Student: Which surface of the target, a DUF1905 domain-containing protein, does this minibinder cover?

The target sequence is MAGTRYEFAAELWRWAARTEQWVFLRLPDDVSAEIADVPRPRAGFGAVKVAATIGGSRWRTSIFPERTGGPYVLPVKKAVRISEGLEVGDVARVGIETLDDAG

The starting binder is SEDEEIAARLASLNEEQLFKVGMEKADELGSKDPEKFKEFRAFLEKHRKYFGEKEIQDLLDLYKDFFLN

This is the structural model for those sequences.
Amino acid sequence: MAGTRYEFAAELWRWAARTEQWVFLRLPDDVSAEIADVPRPRAGFGAVKVAATIGGSRWRTSIFPERTGGPYVLPVKKAVRISEGLEVGDVARVGIETLDDAG
Amino acid sequence: SEDEEIAARLASLNEEQLFKVGMEKADELGSKDPEKFKEFRAFLEKHRKYFGEKEIQDLLDLYKDFFLN
Repeated sequence: MAGTRYEFAAELWRWAARTEQWVFLRLPDDVSAEIADVPRPRAGFGAVKVAATIGGSRWRTSIFPERTGGPYVLPVKKAVRISEGLEVGDVARVGIETLDDAG
Repeated sequence: SEDEEIAARLASLNEEQLFKVGMEKADELGSKDPEKFKEFRAFLEKHRKYFGEKEIQDLLDLYKDFFLN
């Protein structure tokens, strides 16, 4: 079996800085811990490349630790939010497949 | 100078705070205009001793995903 897949529900929230464009969801703590437990070369801000799925949308992006030791967050770009009818505060069913997990 | 003040602030930031600064700059310059992308890249390169090569690539990828794709 190549790659590891995770499925979960998470709420969309807006990053509170001066921007309206950065909307994230937070991976559950147990999913985040499993992903963090896989040995990886250090990549920038701790990014892990993933294929993300919400509804009929599938795209490649990265998840980032929200803080050192904290859960990963997934950026949900506007095109996906529009396509799936999602707004800040909604709960989405999310699929994640890590792309740097060569199995 | 203003450049020295910016560098001093960046030097004091942890990794999470640097990511937020990068995201704020990307939001400020975010558009489909290739000149704005060049400005964003130039900002990051000007401060590469703080952002680092892999951090810059992460922010460039996010910019492209949000504004150019």

Tutor: The binder's second and fourth helices cover a patch of strands and loops displaying the target's aromatic Trp15, Trp22, Phe24, Phe45 and Phe64. The structures and the binding outcomes drawn from them are all computed, not measured.

Student: Is it true that Met23Phe with Glu24Gln leaves binding unaffected?

Tutor: No, predicted binding drops, so the starting design remains the current lead. On its second helix, Met23 nestles among the target's Trp15, Trp22 and Phe24, while Glu24 touches Trp15 and pairs with Arg18. A rigid ring may fit there less easily than methionine, but the mutant cannot be placed reliably enough to tell.

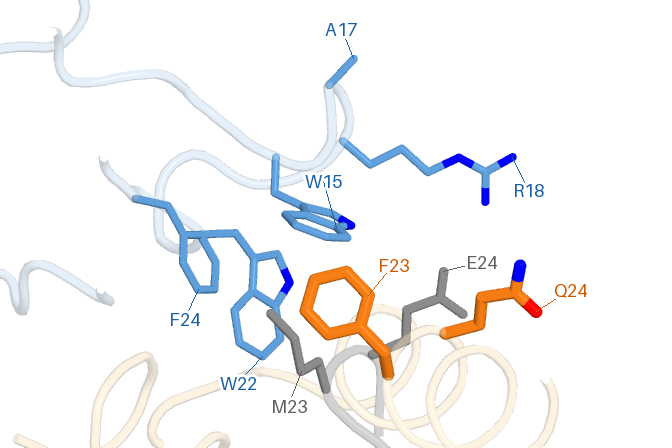
Met23Phe and Glu24Gln, with old side chains gray, new ones orange, and target residues including Trp15, Arg18, Trp22 and Phe24 blue. Throughout, dashed lines are the polar contacts of just the one model drawn; the text goes by what most predictions agree on, which may be fewer bonds.

Student: Does the Glu16Phe and Ala26Pro mutant bind more tightly or more loosely than the current lead?

Tutor: Far more loosely, by prediction, and its position is uncertain. Glu16 normally rests against the target's Arg67, and Ala26 against its Trp22. Proline lacks the backbone hydrogen a helix needs, so it may distort the second helix.

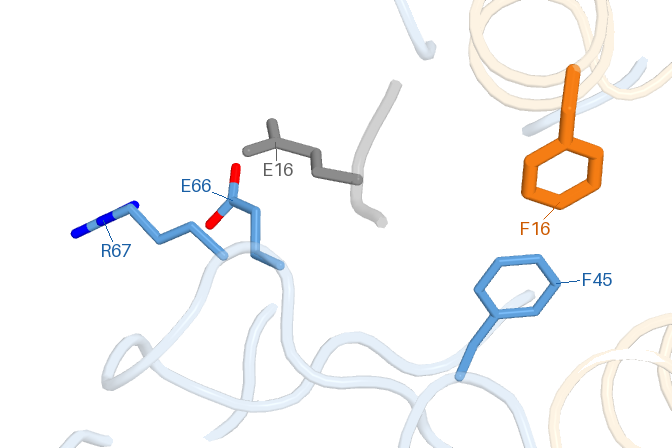
Glu16Phe laid onto the earlier design's pose, near target Phe45, Glu66 and Arg67.

Student: What's the effect of Glu15Asn with Leu18Arg?

Tutor: Positive, in the prediction, and both substitutions enter the current lead. Glu15 forms a salt bridge with target Arg42, whereas Asn15 hydrogen bonds to the backbone of target Gly44 and stays against Phe45. Arg18 only grazes that ring, where Leu18 packs. A short amide may suit this loop, though either substitution could supply the gain.

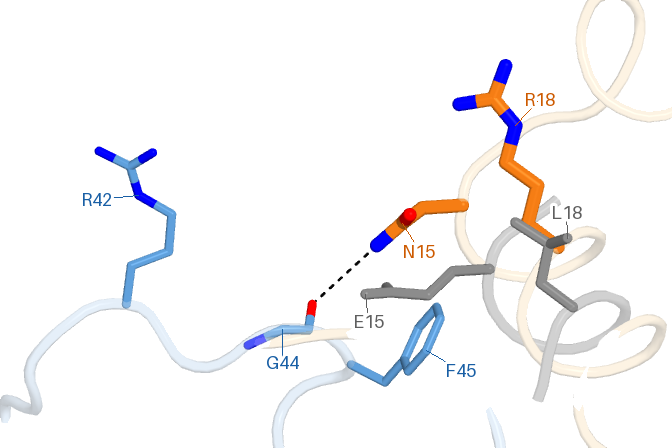
Glu15Asn and Leu18Arg beside target Arg42, Gly44 and Phe45.

Student: Do Glu24Ile and Leu59Phe leave binding unchanged?

Tutor: No, computed binding falls sharply. In the current lead, Glu24 just brushes target Trp15, and Leu59, on the fourth helix, lies against target Phe45. A larger side chain might crowd that spot, but without a dependable model of the complex, the cause stays open.

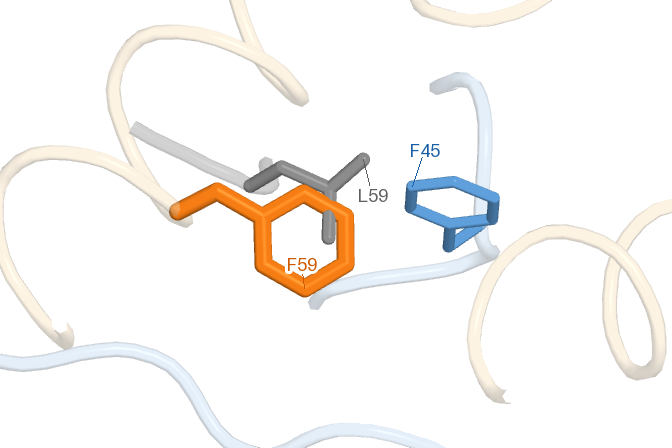
Leu59Phe next to target Phe45.

Student: Is binding tighter or looser with Gly30Gln and Asp58Trp?

Tutor: Looser, as modelled. Gln30, in a binder loop, gains a hydrogen bond to target Thr19. Trp58 spreads over the target's Phe45, Ala47, Ser62 and Phe64, but gives up aspartate's hydrogen bond to the Phe45 backbone. The binder's Asn15 and Asp27 also lose bonds to the target backbone. Apparently the added packing cannot compensate, even with a new salt bridge from Glu55 to target Arg42.

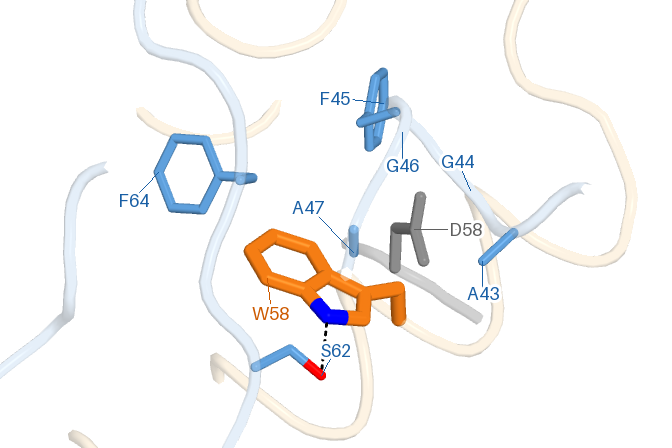
Asp58Trp among target Phe45, Ala47, Ser62 and Phe64.

Student: What effect do Glu16Asn and Phe67Val have?

Tutor: A negative one on predicted binding. Glu16 in the current lead hydrogen bonds to the side chain and backbone of target Thr68; the shorter Asn16 bonds to the backbone of target Pro65 instead. Val67 keeps phenylalanine's contact with target Trp22 but loses Gln21, and the salt bridge from Asp61 to target Lys49 disappears. Both positions may need the longer reach.

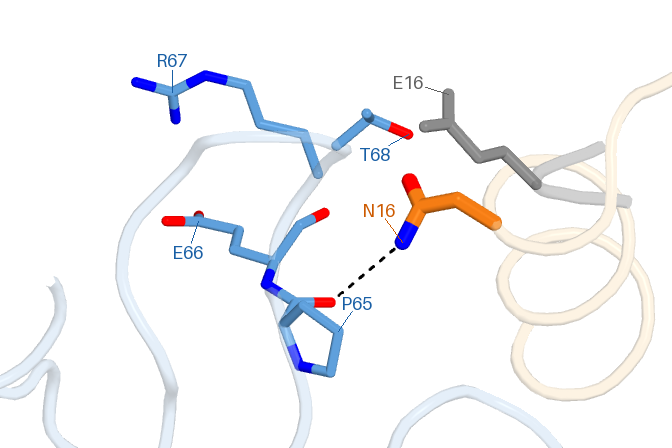
Glu16Asn alongside target Pro65, Glu66, Arg67 and Thr68.

Student: Is binding unaffected by Phe19Val with Phe66Trp?

Tutor: No, it is predicted to drop steeply, and no trustworthy arrangement emerges. In the current lead, Phe19 meets the target's Phe45 and Phe64, while Phe66 fits among its Gln21, Trp22, Phe24 and Pro75. Valine could leave a gap at the first site, and tryptophan could overfill the second.

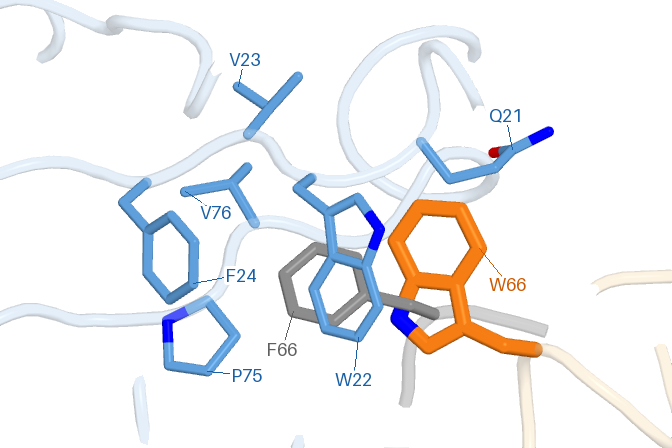
Phe66Trp laid onto the earlier design's pose, near target Gln21, Trp22, Phe24 and Pro75.

Student: Does Leu59Phe with Asp65Met tighten or loosen binding?

Tutor: It loosens computed binding. Phe59 touches target Phe45, as leucine does. Met65 exchanges aspartate's hydrogen bond to target Thr61 for packing against Pro75 and Lys77. Meanwhile, Asp58 loses its bond to the target's Phe45 backbone, and Asp61 its salt bridge to target Lys49. Those polar losses along the fourth helix may explain the decline.

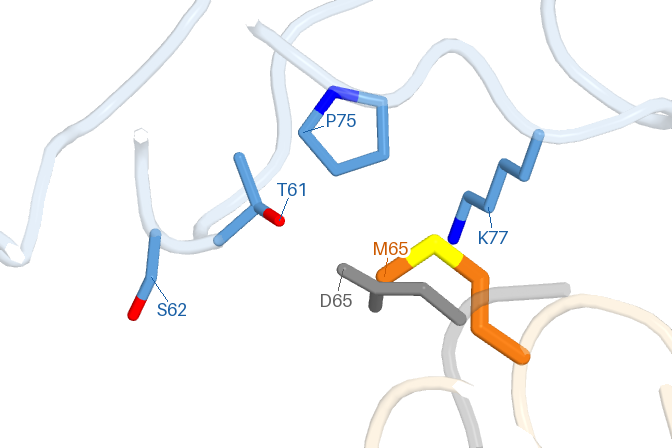
Asp65Met with target Thr61, Ser62, Pro75 and Lys77.

Student: What's the effect of Glu16Leu and Asp27Thr?

Tutor: Negative, by prediction. Leucine's side chain cannot hydrogen bond to target Thr68 and merely skims Glu66. Asp27 bonds to the target's Arg18, Thr19 and Trp22, of which Thr27 retains only Trp22. The second helix sheds polar contacts at both sites, so neither substitution can be singled out.

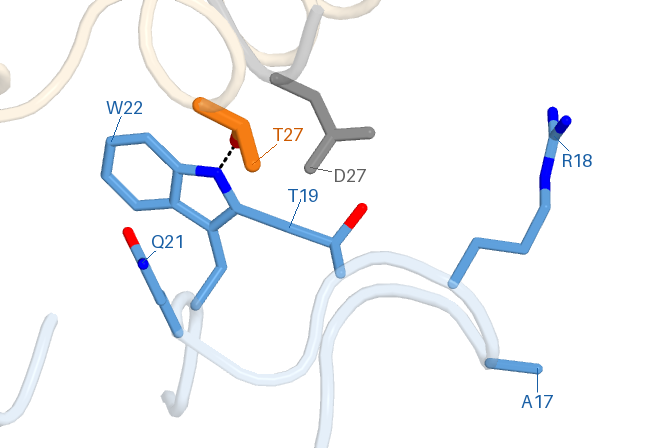
Asp27Thr facing target Arg18, Thr19 and Trp22.

Student: Is it true that Met23Trp and Asn69Tyr make no difference?

Tutor: No, modelled binding weakens. Trp23 contacts the same target rings as methionine, Trp15, Trp22 and Phe24, but nearby binder Asp27 loses hydrogen bonds to target Arg18 and Thr19, perhaps displaced by the bulk. At the binder's tip, Tyr69 hardly reaches target Lys77, much like asparagine.

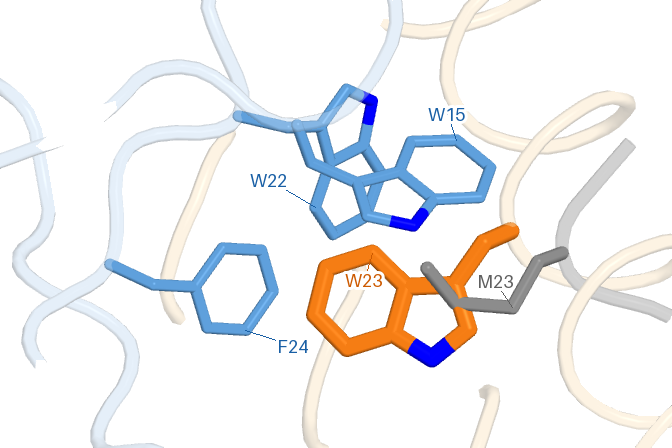
Met23Trp against target Trp15, Trp22 and Phe24.

Student: Does the Asp27Ala and Phe66Tyr mutant bind more tightly or more loosely?

Tutor: Far more tightly, in the prediction, and it becomes the current lead. Tyr66 keeps a ring against the target's Gln21, Trp22 and Pro75, while adding hydrogen bonds to its Arg81 and the backbone of its Gln21 and Val23. The hydroxyl plausibly satisfies polar groups that phenylalanine cannot. Ala27 surrenders aspartate's hydrogen bonds, but the binder's Met23 backbone gains one to target Trp22, so the smaller residue may also help the helix settle.

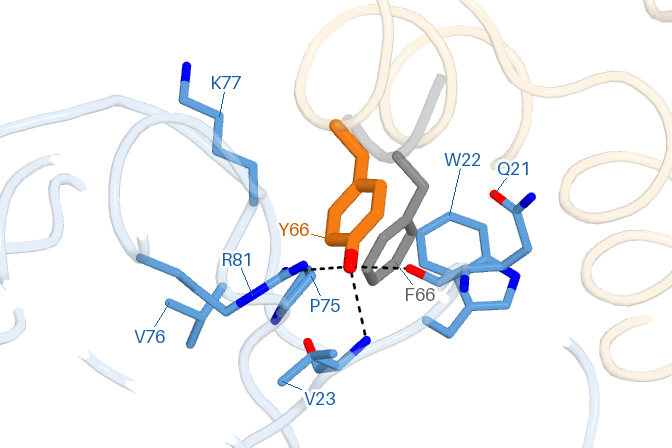
Phe66Tyr amid target Gln21, Trp22, Val23, Pro75 and Arg81.

Student: What's the effect of Ala26Tyr with Leu62Trp?

Tutor: Strongly negative, as computed. Ala26 lightly touches target Trp22, and Tyr26 finds no stable partner. Trp62 meets the target's Trp22, Phe64 and Pro75, as leucine does, yet hydrogen bonds from Glu16 to target Thr68 and from Met23 to target Trp22 vanish. The larger rings may shift the binder, at a cost that new contacts elsewhere don't repay.

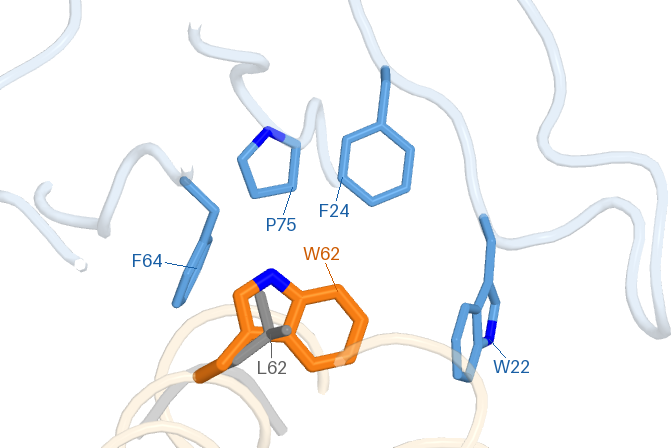
Leu62Trp near target Trp22, Phe24, Phe64 and Pro75.

Student: Do Glu55Ile and Asp58Glu leave binding as it is?

Tutor: No, predicted binding rises, and both join the current lead. Asp58 bonds to the target backbone at Phe45; Glu58, a carbon longer, bonds at Phe45, Gly46 and Ala47. Backbone amides are good partners for a carboxylate, so the extra reach may matter. Ile55 keeps glutamate's contact with target Gly44 but not Phe45, and binder Asn15 loses its hold on that loop. The two substitutions' shares cannot be separated.

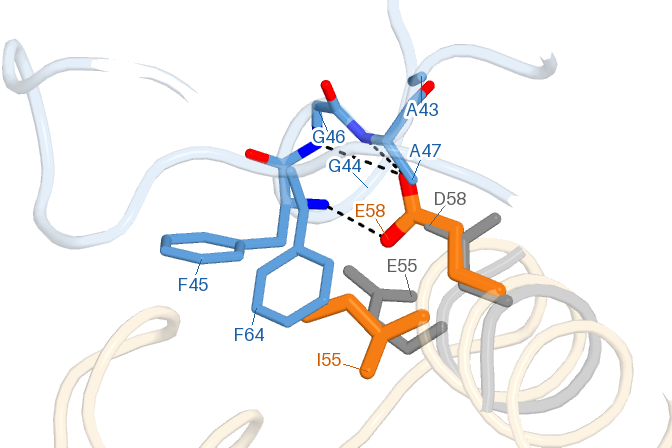
Asp58Glu and Glu55Ile along target Gly44, Phe45, Gly46 and Ala47.

Student: Is the Ile55Met and Tyr66Phe mutant a tighter or a looser binder?

Tutor: It is expected to be much looser. Met55 sits against target Gly44 just as isoleucine does. Phe66 preserves the ring packing but lacks the hydrogen bonds to target Gln21, Val23 and Arg81. That points to the hydroxyl, although methionine could contribute.

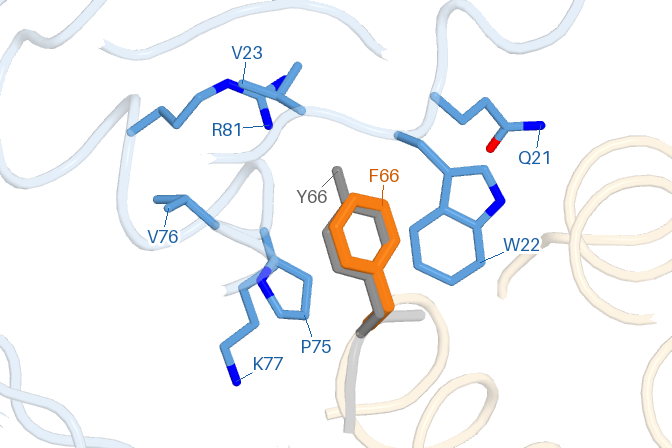
Tyr66Phe with target Gln21, Val23, Pro75 and Arg81.

Student: And the effect of Gly30Ala with Asn69Tyr?

Tutor: Neutral, by prediction, so the current lead stands. Binder residue 30 only grazes target Gln21 either way, and Tyr69 trades a backbone hydrogen bond with target Lys77 for a glancing touch. Both loop positions seem peripheral.

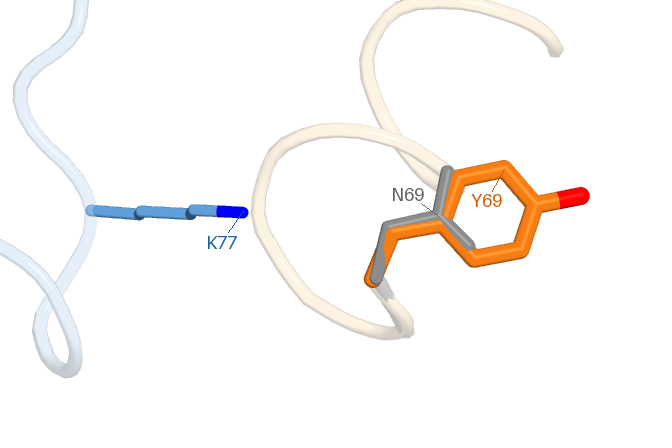
Asn69Tyr beside target Lys77.

Student: Is it true that Glu16Lys and Asp65Ser leave binding unaffected?

Tutor: No, computed binding drops. Lys16 still touches target Phe45 but loses glutamate's bonds to Thr68, and the target's Arg67 may repel it. Binder Lys20 also loses its bond to the backbone of target Glu66. Ser65 leaves target Arg60 and gains a hydrogen bond to Thr61, apparently too little to compensate.

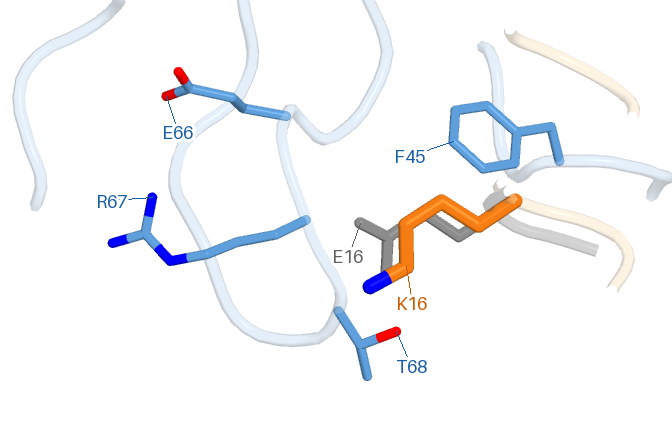
Glu16Lys near target Phe45, Glu66, Arg67 and Thr68.

Student: Which design ranks best overall?

Tutor: The one carrying Glu15Asn, Leu18Arg, Asp27Ala, Glu55Ile, Asp58Glu and Phe66Tyr. Its predicted binding is far better than the starting design's, and its interface is modelled with confidence.

Its sequence is SEDEEIAARLASLNNEQRFKVGMEKAAELGSKDPEKFKEFRAFLEKHRKYFGEKIIQELLDLYKDYFLN

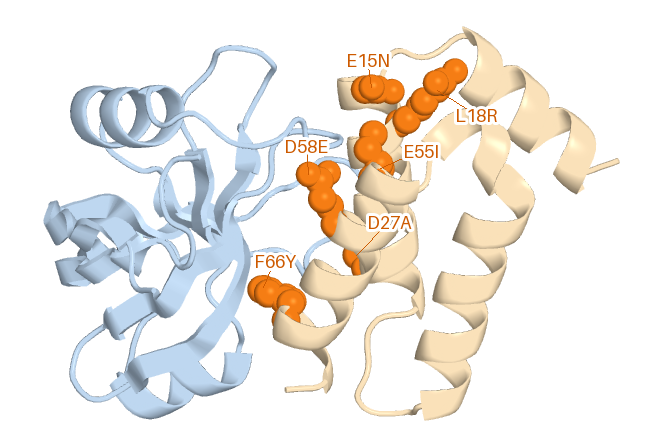
The final complex, with the target pale blue, the binder pale orange and side chains that differ from the start as orange spheres.

Student: So what does this target want from a binder?

Tutor: The predictions favor a closely fitted hydrophobic center: Phe19 against the target's Phe45 and Phe64, flexible Met23 among its Trp15, Trp22 and Phe24, Leu62 on its Phe64, and Phe67 on its Trp22. Around that center, they favor side chains that hydrogen bond to the target's backbone: Tyr66 to its Gln21 and Val23, Glu58 to its loop from Phe45 to Ala47, and Glu16 to its Thr68. Asp61 adds a salt bridge to target Lys49.

Because the substitutions come in pairs, each preference is an inference. With that caution, the predictions argue against larger rings at binder positions 23, 58, 59 and 62, valine at 19 or 67, proline in the second helix, and losing either the carboxylate at 16 or the hydroxyl at 66.